The starting design is a nanobody (VHH) of 125 residues, modelled against an exonuclease domain-containing protein from Vibrio, of which the sequence here may be a single domain. Every structure and effect described is a prediction, with no binding measurements behind it.

Target: MKFWYIDVEISGTRAFDEVIEVAIIEVTSDNSNCNWIFDSLIAGVDSITPSQESLTGISMNDLSQQGLPSIDLVVQHLLSIPKDTILVSYSLQFDLDFICHTAELYGNEKLTGKGFQGICLLNEVKALTGKHVSLDDALGIVRMNHRASVDAKLHFELHKRIRRRKRTNSSLFIANRTPSILI

Starting design: QVQLVESGGGVVQPGRSLRLSCAASGSTISNYLMGWYRQAPGKQRELVASISKDSEYINYADSVKGRFTISRDNSKNTMYLQMNSLKPEDTAVYYCYALRQPDFDTPPTGPRNYWGQGTQVTVSS

Here is the predicted structure of the unmutated complex.
């Protein structure tokens, strides 16, 4: 059994905003083998909101110099996810919704209706503590900015803590994309 | 910093085959996700195929599945695209692409995305 820890950064929360960074790491369930599946900026969006630029440190110039032409490579990796692999993120449905939305803006509907076995760490933390807290608060850390590669590793660290505490498997669910039909 | 040079492009008739090569220098490709993109005249650059650093994850665009095969030989620092049953719609400039993926424990530094100069593939009767 393997886990894919994913995170995205976005240009904002407006209707035309897009994913601008994706990171995915693969970790074996014994935590012994860790590999990058994907880590890149994604170009295409016209602007990044000032609040998101401040949060991430990602500029439009970074996207033009280092961004992939589209999210299609991310979509292909997700479509090729092995059947016994569990997708993990702090806010998993949010990440998948934004990836799907970004792909659909450019006519790519291949993720529409696809279900994933997933773990939403926000829900795990809320179940354990009774509180809705940020990733940083759940880990007890303070950071200057947020990048997808750092956050994907932090998802892995938090999941390790939860698994030790429960000594059981995390809750599983089928993550669904918006605006896609729920499965 | 890796440099990428494509070769093997040319003009062929429909139904024929070509093999593209992407030779890397300046760094080993063992730490890179590699891929092929193509750009037809008046179109955006599109993903054709990708291959992970350990060849465990291989992806194809729907339009080339079953006809094209991506591969890599890390000992020769080279990636390949075997293109069979070529069609006129495969006509494009083909670009080698590399995405640097650092060691898990080492923070990434410097540029991560690298492109070749492109090689022309023309399929016409």
């Amino acid at each position: 059994m393997k886990f894919w820890y994913i995170d995205v950064e976005i240009s904002g929360t407006r209707a035309f905003d897009e994913v601008i960074e994706v990171a995915i790491i693969e970790v074996t369930s014994d935590n012994s083998n860790c590999n990058w599946i994907f880590d890149s900026l994604i170009a295409g969006v016209d602007s990044i909101t000032p609040s998101q630029e401040s949060l991430t440190g990602i500029s439009m110039n970074d996207l033009s110099q280092q961004g992939l032409p589209s999210i299609d490579l991310v979509v292909q990796h997700l479509l090729s996810i092995p059947k016994d692999t569990i997708l993990v993120s702090y806010s998993l449905q949010f990440d998948l919704d934004f990836i799907c939305h970004t792909a659909e803006l450019y006519g790519n509907e291949k993720l529409t209706g696809k279900g994933f076995q997933g773990i939403c760490l926000l829900n795990e933390v809320k179940a354990l503590t009774g509180k809705h807290v940020s990733l940083d608060d759940a880990l007890g850390i303070v950071r200057m900015n947020h990048r997808a590669s750092v956050d994907a590793k932090l998802h892995f660290e938090l999941h390790k803590r939860i698994r030790r505490r429960k000594r059981t498997n995390s809750s599983l669910f089928i993550a669904n994309r918006t605006p896609s039909i729920l499965i | 910093q890796v440099q990428l040079v494509e070769s093997g492009g040319g003009v062929v008739q429909p139904g024929r085959s070509l093999r593209l090569s992407c030779a890397a220098s300046g760094s080993t490709i063992s730490n890179y996700l590699m891929g092929w993109y193509r750009q037809a005249p008046g179109k955006q650059r599109e993903l054709v195929a990708s291959i992970s650093k350990d060849s465990e994850y291989i992806n194809y665009a729907d339009s080339v599945k079953g006809r094209f095969t991506i591969s890599r030989d890390n000992s020769k620092n080279t990636m390949y695209l075997q293109m069979n049953s070529l069609k006129p719609e495969d006509t494009a400039v083909y670009y080698c692409y590399a995405l640097r993926q650092p060691d898990f424990d080492t923070p990434p530094t410097g540029p991560r995305n690298y492109w070749g100069q492109g090689t022309q593939v023309t399929v016409s009767s």

Numbering runs sequentially along each chain, without an antibody scheme. The binder's CDR3 lies along the target strand carrying W36, I37, D39 and S40, and reaches the loop at Q66 and L68. Its CDR2 meets target strand residues K2, W4 and E26 and the helix at Q76. From the framework, Y37 and W115 rest against target P69, L47 touches target L73, and D62 pairs with target K110.

Each candidate is built from the best design so far, the incumbent, and compared with it.

## Candidate 1

What does R112K do in CDR3? The modelled interface is essentially unchanged, and the incumbent stays. Lysine keeps arginine's salt bridge to target D39 and backbone hydrogen bond to Q66, but packs less against D39. Binder P102 also loses its backbone bond to target W36. Either positive side chain appears adequate here.

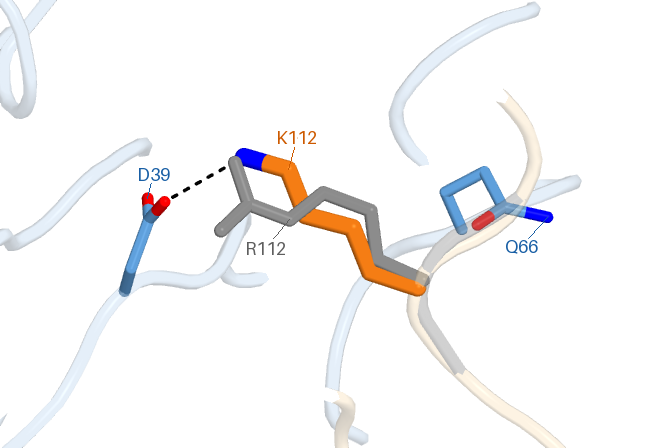
R112K beside target D39 and Q66, with the old side chain gray, the new one orange and target residues blue. Dashes in these pictures mark polar contacts in a single prediction; a bond that most other predictions lack is treated as absent in the text.

## Candidate 2

How does Y57I/N113Q fare? The modelled interface deteriorates, so the pair is dropped. In CDR2, tyrosine lies against target W4, E26, I37 and P82 and hydrogen-bonds to E26, whereas isoleucine retains only W4 and I37. Neighboring binder E56 loses its salt bridge to target K2. In CDR3, the longer Q113 still bonds to the backbone of target Q66 and now reaches G67. Either substitution could be responsible.

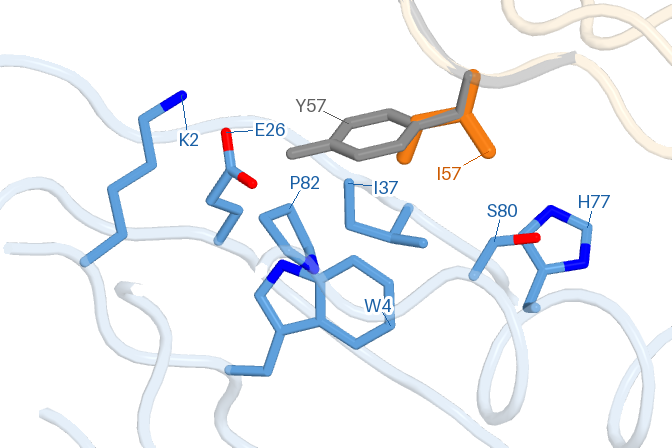
Y57I near target W4, E26, I37 and P82.

## Candidate 3

What follows from D54N/P111R? The modelled interface improves, making this the incumbent. CDR2 position 54 has no stable target contact before or after. In CDR3, proline only grazes target Q66, while arginine hydrogen-bonds to the backbone of Q65. Binder P102 loses its backbone bond to target W36. Arginine's reach may help, but so may removing a negative charge at 54, and their contributions cannot be separated.

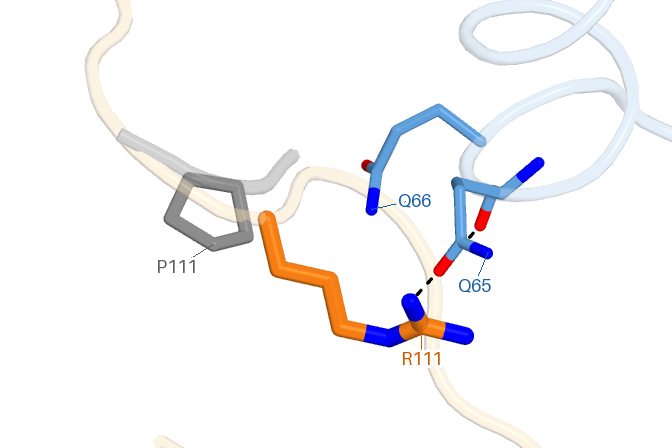
P111R near target Q65 and Q66.

## Candidate 4

What happens with Y57F? The modelled interface deteriorates, and tyrosine stays. Phenylalanine preserves the packing against target W4, I37 and P82 but loses contact with E26. Since the side chains differ only by a hydroxyl, its hydrogen bond to E26 probably matters.

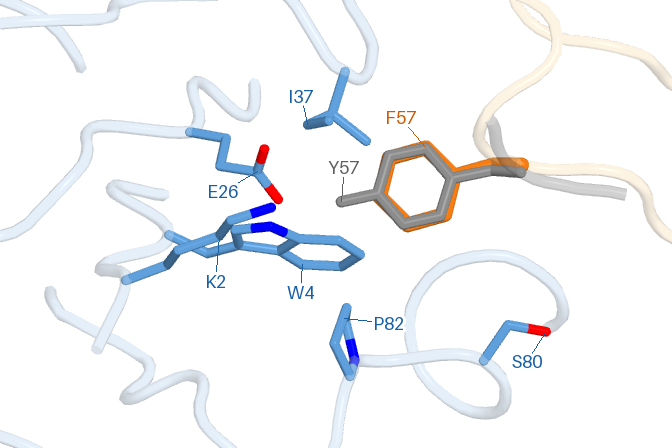
Y57F among target W4, E26, I37 and P82.

## Candidate 5

How does R112K fare in the current incumbent? This time the modelled interface improves, and lysine is carried forward. It keeps the salt bridge to target D39 and adds packing there, although it gives up the backbone bond to Q66 and approaches the similarly charged R147. The same substitution made no difference before D54N/P111R, suggesting that its value depends on context, perhaps the arginine now beside it.

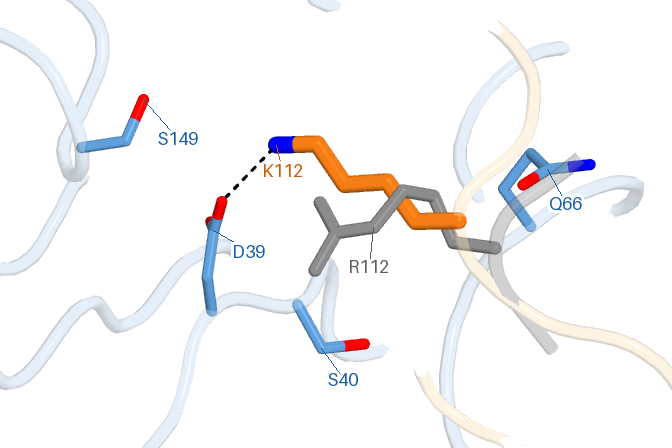
R112K near target D39, S40 and Q66.

## Candidate 6

What is the effect of F104I in CDR3? The modelled interface deteriorates, and the incumbent stands. Phenylalanine nestles against target I25, C34, K153 and F156. Isoleucine keeps most of this, along with a backbone hydrogen bond to K153, but no longer reaches F156. The patch seems to call for the length and flat face of an aromatic ring.

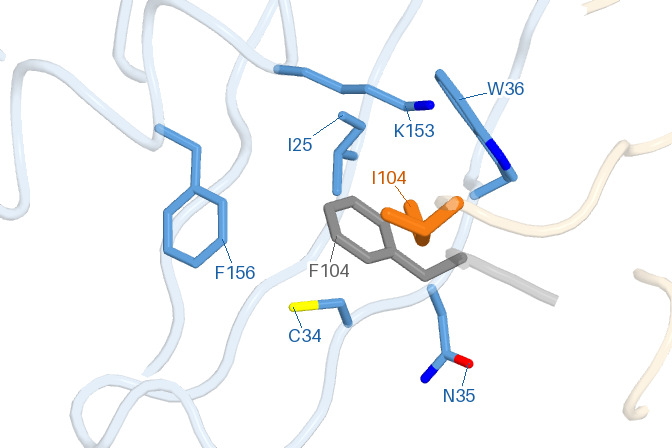
F104I near target I25, C34, K153 and F156.

## Candidate 7

Does T106V make a difference? The modelled interface holds steady, so threonine is kept. Neither side chain at this CDR3 position is in lasting contact with the target, which probably explains why exchanging a hydroxyl for a methyl matters so little.

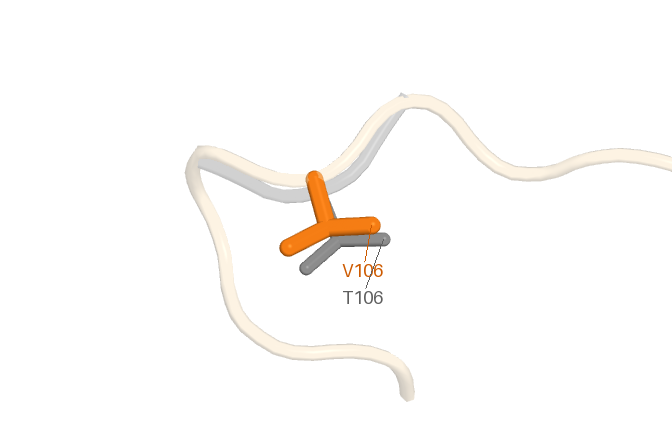
T106V, with no target residue close enough to be drawn.

## Candidate 8

What comes of Y97V, at the base of CDR3? The modelled interface improves, and this candidate takes over. Tyrosine packs against target L68, which valine merely brushes, but the surrounding contacts rearrange. Binder L99 trades target S40 for L68, framework R45 settles against target P69, and binder R111 forms a salt bridge with target E21, while binder K112 lets go of D39. Removing the bulky ring may allow its neighbors to fit better.

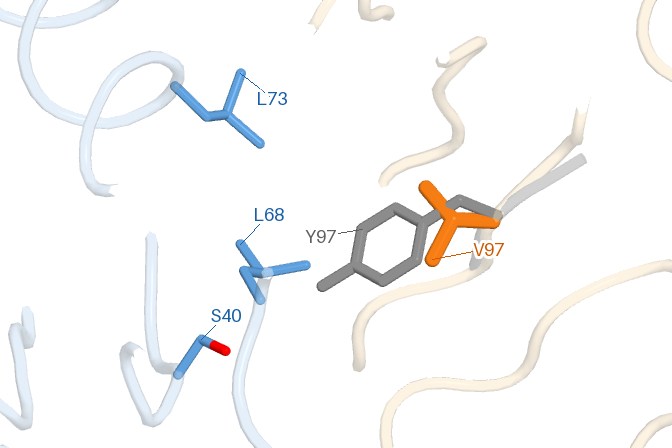
Y97V near target S40, L68 and L73.

## Candidate 9

Where does K112R/N113V lead? The modelled interface deteriorates, and neither substitution is kept. Lysine at 112 now only skims target Q66, and arginine restores the salt bridge to D39. At 113, however, valine replaces asparagine's hydrogen bonds to target S40 and the Q66 backbone with packing against Q66 and L68. Binder R45 also loses target P69, and binder R111 loses E21. The missing polar contacts are a plausible cause, though the two substitutions are confounded.

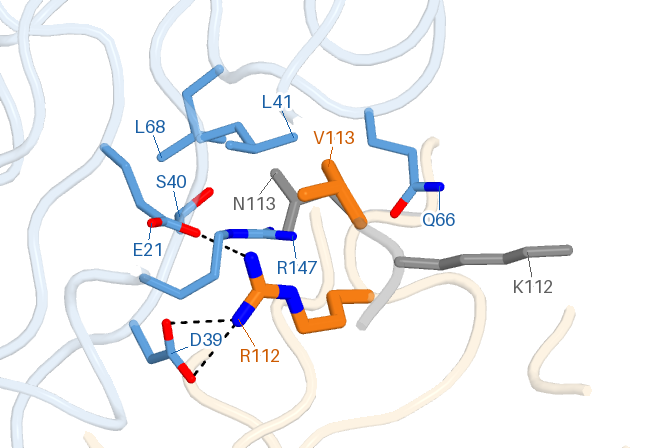
K112R/N113V near target E21, D39, S40, Q66 and L68.

## Candidate 10

What does T106D change? The modelled interface stays much as it was, and so does the incumbent. Threonine now lightly touches target W36 and K153, and aspartate grazes only K153 without forming a salt bridge. As with valine, the position appears too peripheral to matter.

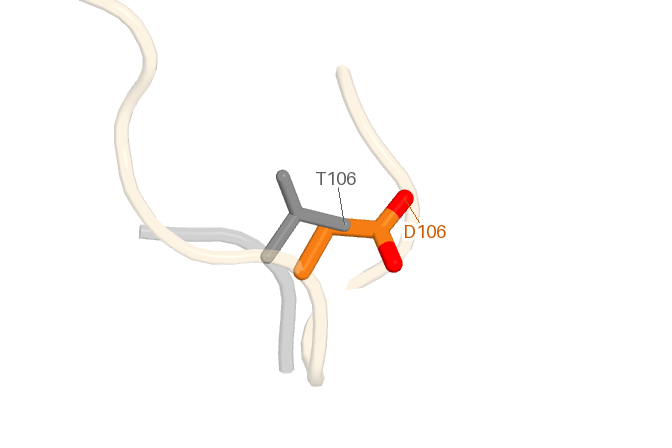
T106D, with no target residue near enough to appear.

## Candidate 11

How does N113Q do on its own? The modelled interface deteriorates sharply, and asparagine remains. Glutamine packs against target Q66 and G67 and bonds to their backbone, but loses asparagine's hydrogen bond to S40. Meanwhile, binder R111 surrenders its salt bridges with target E21 and D39 to binder K112 and turns to the Q65 backbone. The extra methylene may push this stretch of CDR3 out of position, outweighing the new contacts.

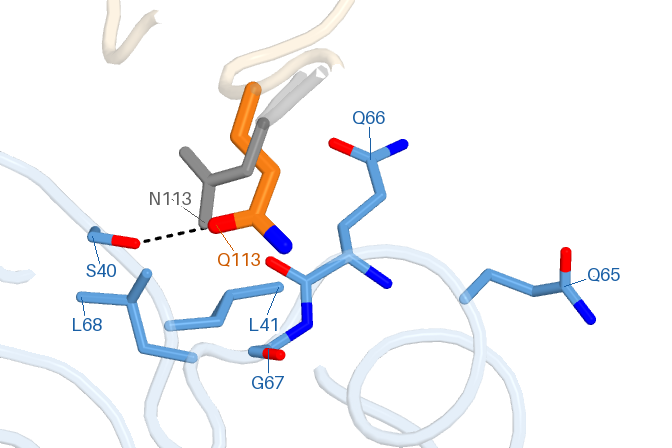
N113Q near target S40, Q66 and G67.

## Candidate 12

What does N59I do in CDR2? The modelled interface improves, giving a new incumbent. Asparagine touches target Q76 and hydrogen-bonds to S80. Isoleucine gives up that bond and packs along the target helix at L73, Q76 and H77. Elsewhere, binder L47 loses target D72 and binder R111 loses D39. Covering the helix with a nonpolar side chain appears to be worth more than the hydrogen bond.

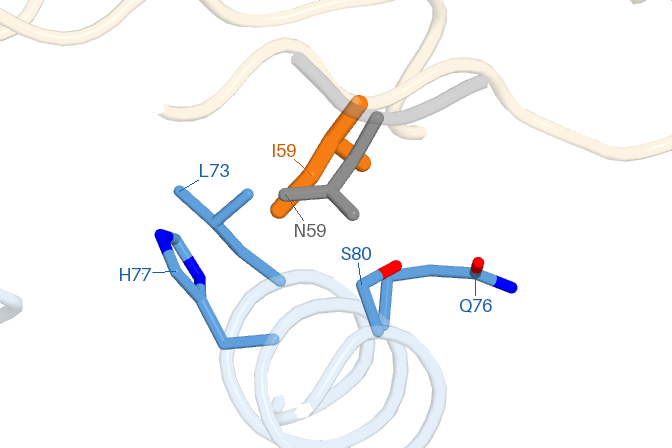
N59I beside target L73, Q76, H77 and S80.

## Candidate 13

What is the result of L33A in CDR1? The modelled interface deteriorates badly, so leucine stays. It makes only glancing contact with target I37, L73 and H77, and alanine makes no steady contact at all. Binder Q101 and W115 even gain packing against target W36 and L68, respectively. These contacts do not explain so large a loss. Leucine may fill space between the chains or support the neighboring loops.

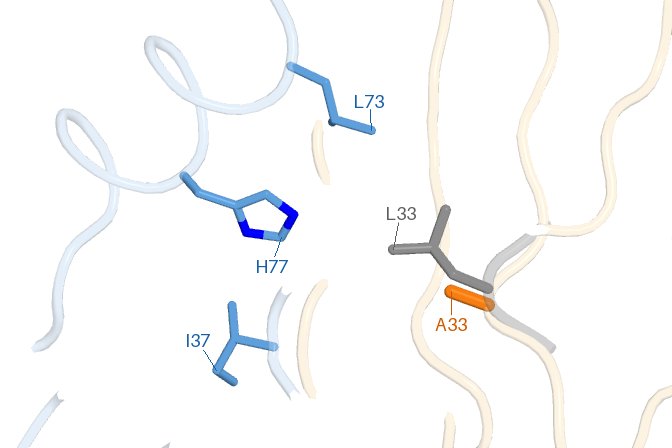
L33A near target I37, L73 and H77.

## Candidate 14

How does I59L compare? There is no real change in the modelled interface, and isoleucine is retained. Leucine still packs against target Q76 and H77 but loses L73, while binder L47 regains target D72. The helix seems to accept either branched hydrophobic shape.

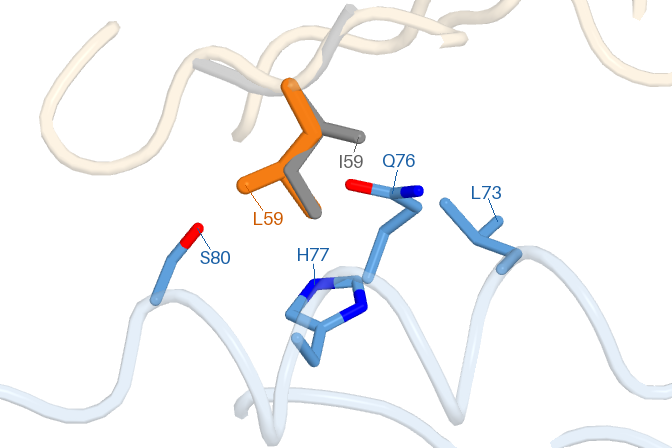
I59L beside target L73, Q76 and H77.

## Candidate 15

What happens with E56H in CDR2? The modelled interface is about level with the incumbent's, which stays. Glutamate forms a salt bridge with target K2 but also sits near the negative E26, whereas histidine engages neither. Losing an attraction and a repulsion together may roughly cancel out.

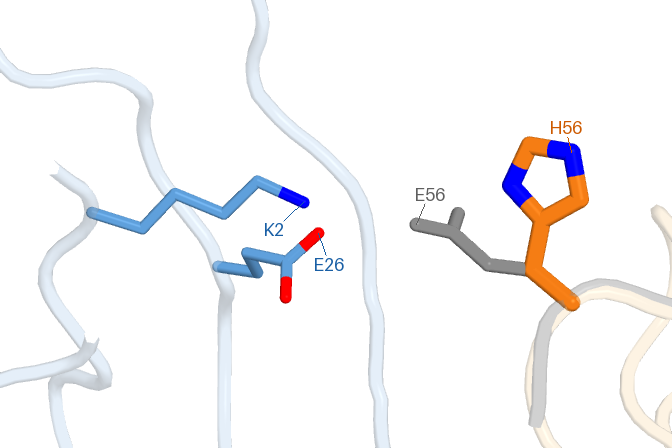
E56H near target K2 and E26.

## Candidate 16

What does L33I/L99K bring? The modelled interface deteriorates severely, and both substitutions are discarded. In the incumbent, binder L33 brushes target I37, L73 and H77, and binder L99 packs against L68. The candidate has no reliably predicted placement, so its contacts cannot be read. Putting a charge against target L68 could be costly, as could reshaping position 33, but neither can be singled out.

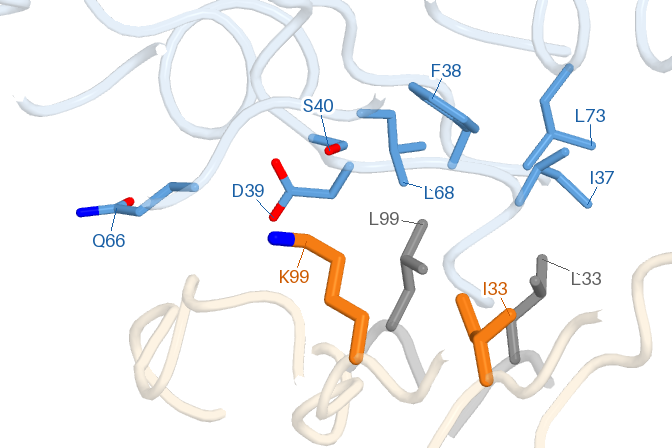
L33I/L99K near target I37, D39, L68 and L73.

## Candidate 17

How does Y57E turn out? The modelled interface deteriorates greatly, and tyrosine is kept. Glutamate hydrogen-bonds to target H77 but abandons all of tyrosine's contacts with W4, E26, I37 and P82. Binder E56 loses its bridge to target K2, though binder R111 gains a bond to the Q65 backbone. An acid probably suits this site poorly, offering little to its nonpolar residues and repelling target E26.

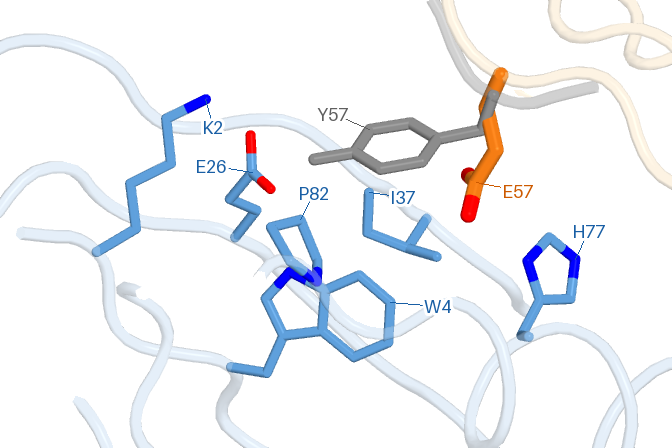
Y57E near target W4, E26, I37, H77 and P82.

## The resulting design

The best design overall is candidate 12, carrying D54N/N59I/Y97V/P111R/R112K. Its modelled interface improves greatly on the starting one and is predicted with confidence. In this model, binder K112 forms salt bridges with target E21 and D39, while binder R111 lies against Q66.

Final design: QVQLVESGGGVVQPGRSLRLSCAASGSTISNYLMGWYRQAPGKQRELVASISKNSEYIIYADSVKGRFTISRDNSKNTMYLQMNSLKPEDTAVYYCVALRQPDFDTPPTGRKNYWGQGTQVTVSS

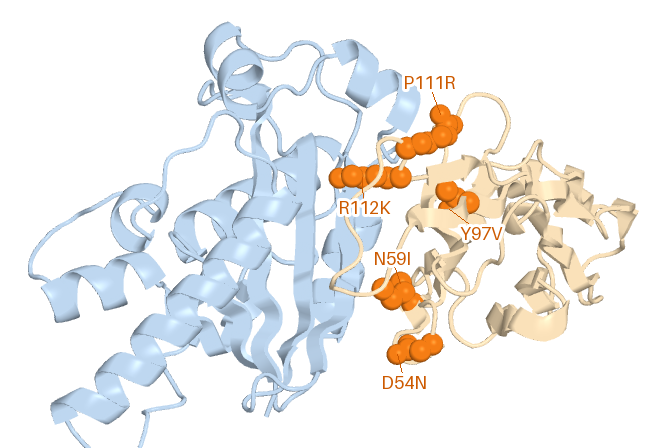
The final complex, with the target pale blue, the binder pale orange and side chains that differ from the start as orange spheres.

## What this target wants

The predictions favor two aromatic anchors on the binder: tyrosine at 57, packing against target W4, I37 and P82 while hydrogen-bonding to E26, and phenylalanine at 104, reaching target F156. They also favor isoleucine or leucine at 59 against the target helix, leucine retained at 33, and a compact valine at 97, with binder L99 covering target L68. The framework contacts with target P69 and L73 persist, though their importance is not tested directly.

Near the target's acidic E21 and D39 and its Q66 loop, the preferred binder combination is R111, K112 and N113. The positive residues trade partners between models, so they are best considered together. Binder positions 56 and 106 tolerate the replacements tried.

The predictions argue against removing the hydroxyl or introducing an acid at binder position 57, shrinking 33 or 104, and lengthening 113 to glutamine. Valine at 113 and lysine at 99 are also suspect, although each appears only alongside another substitution.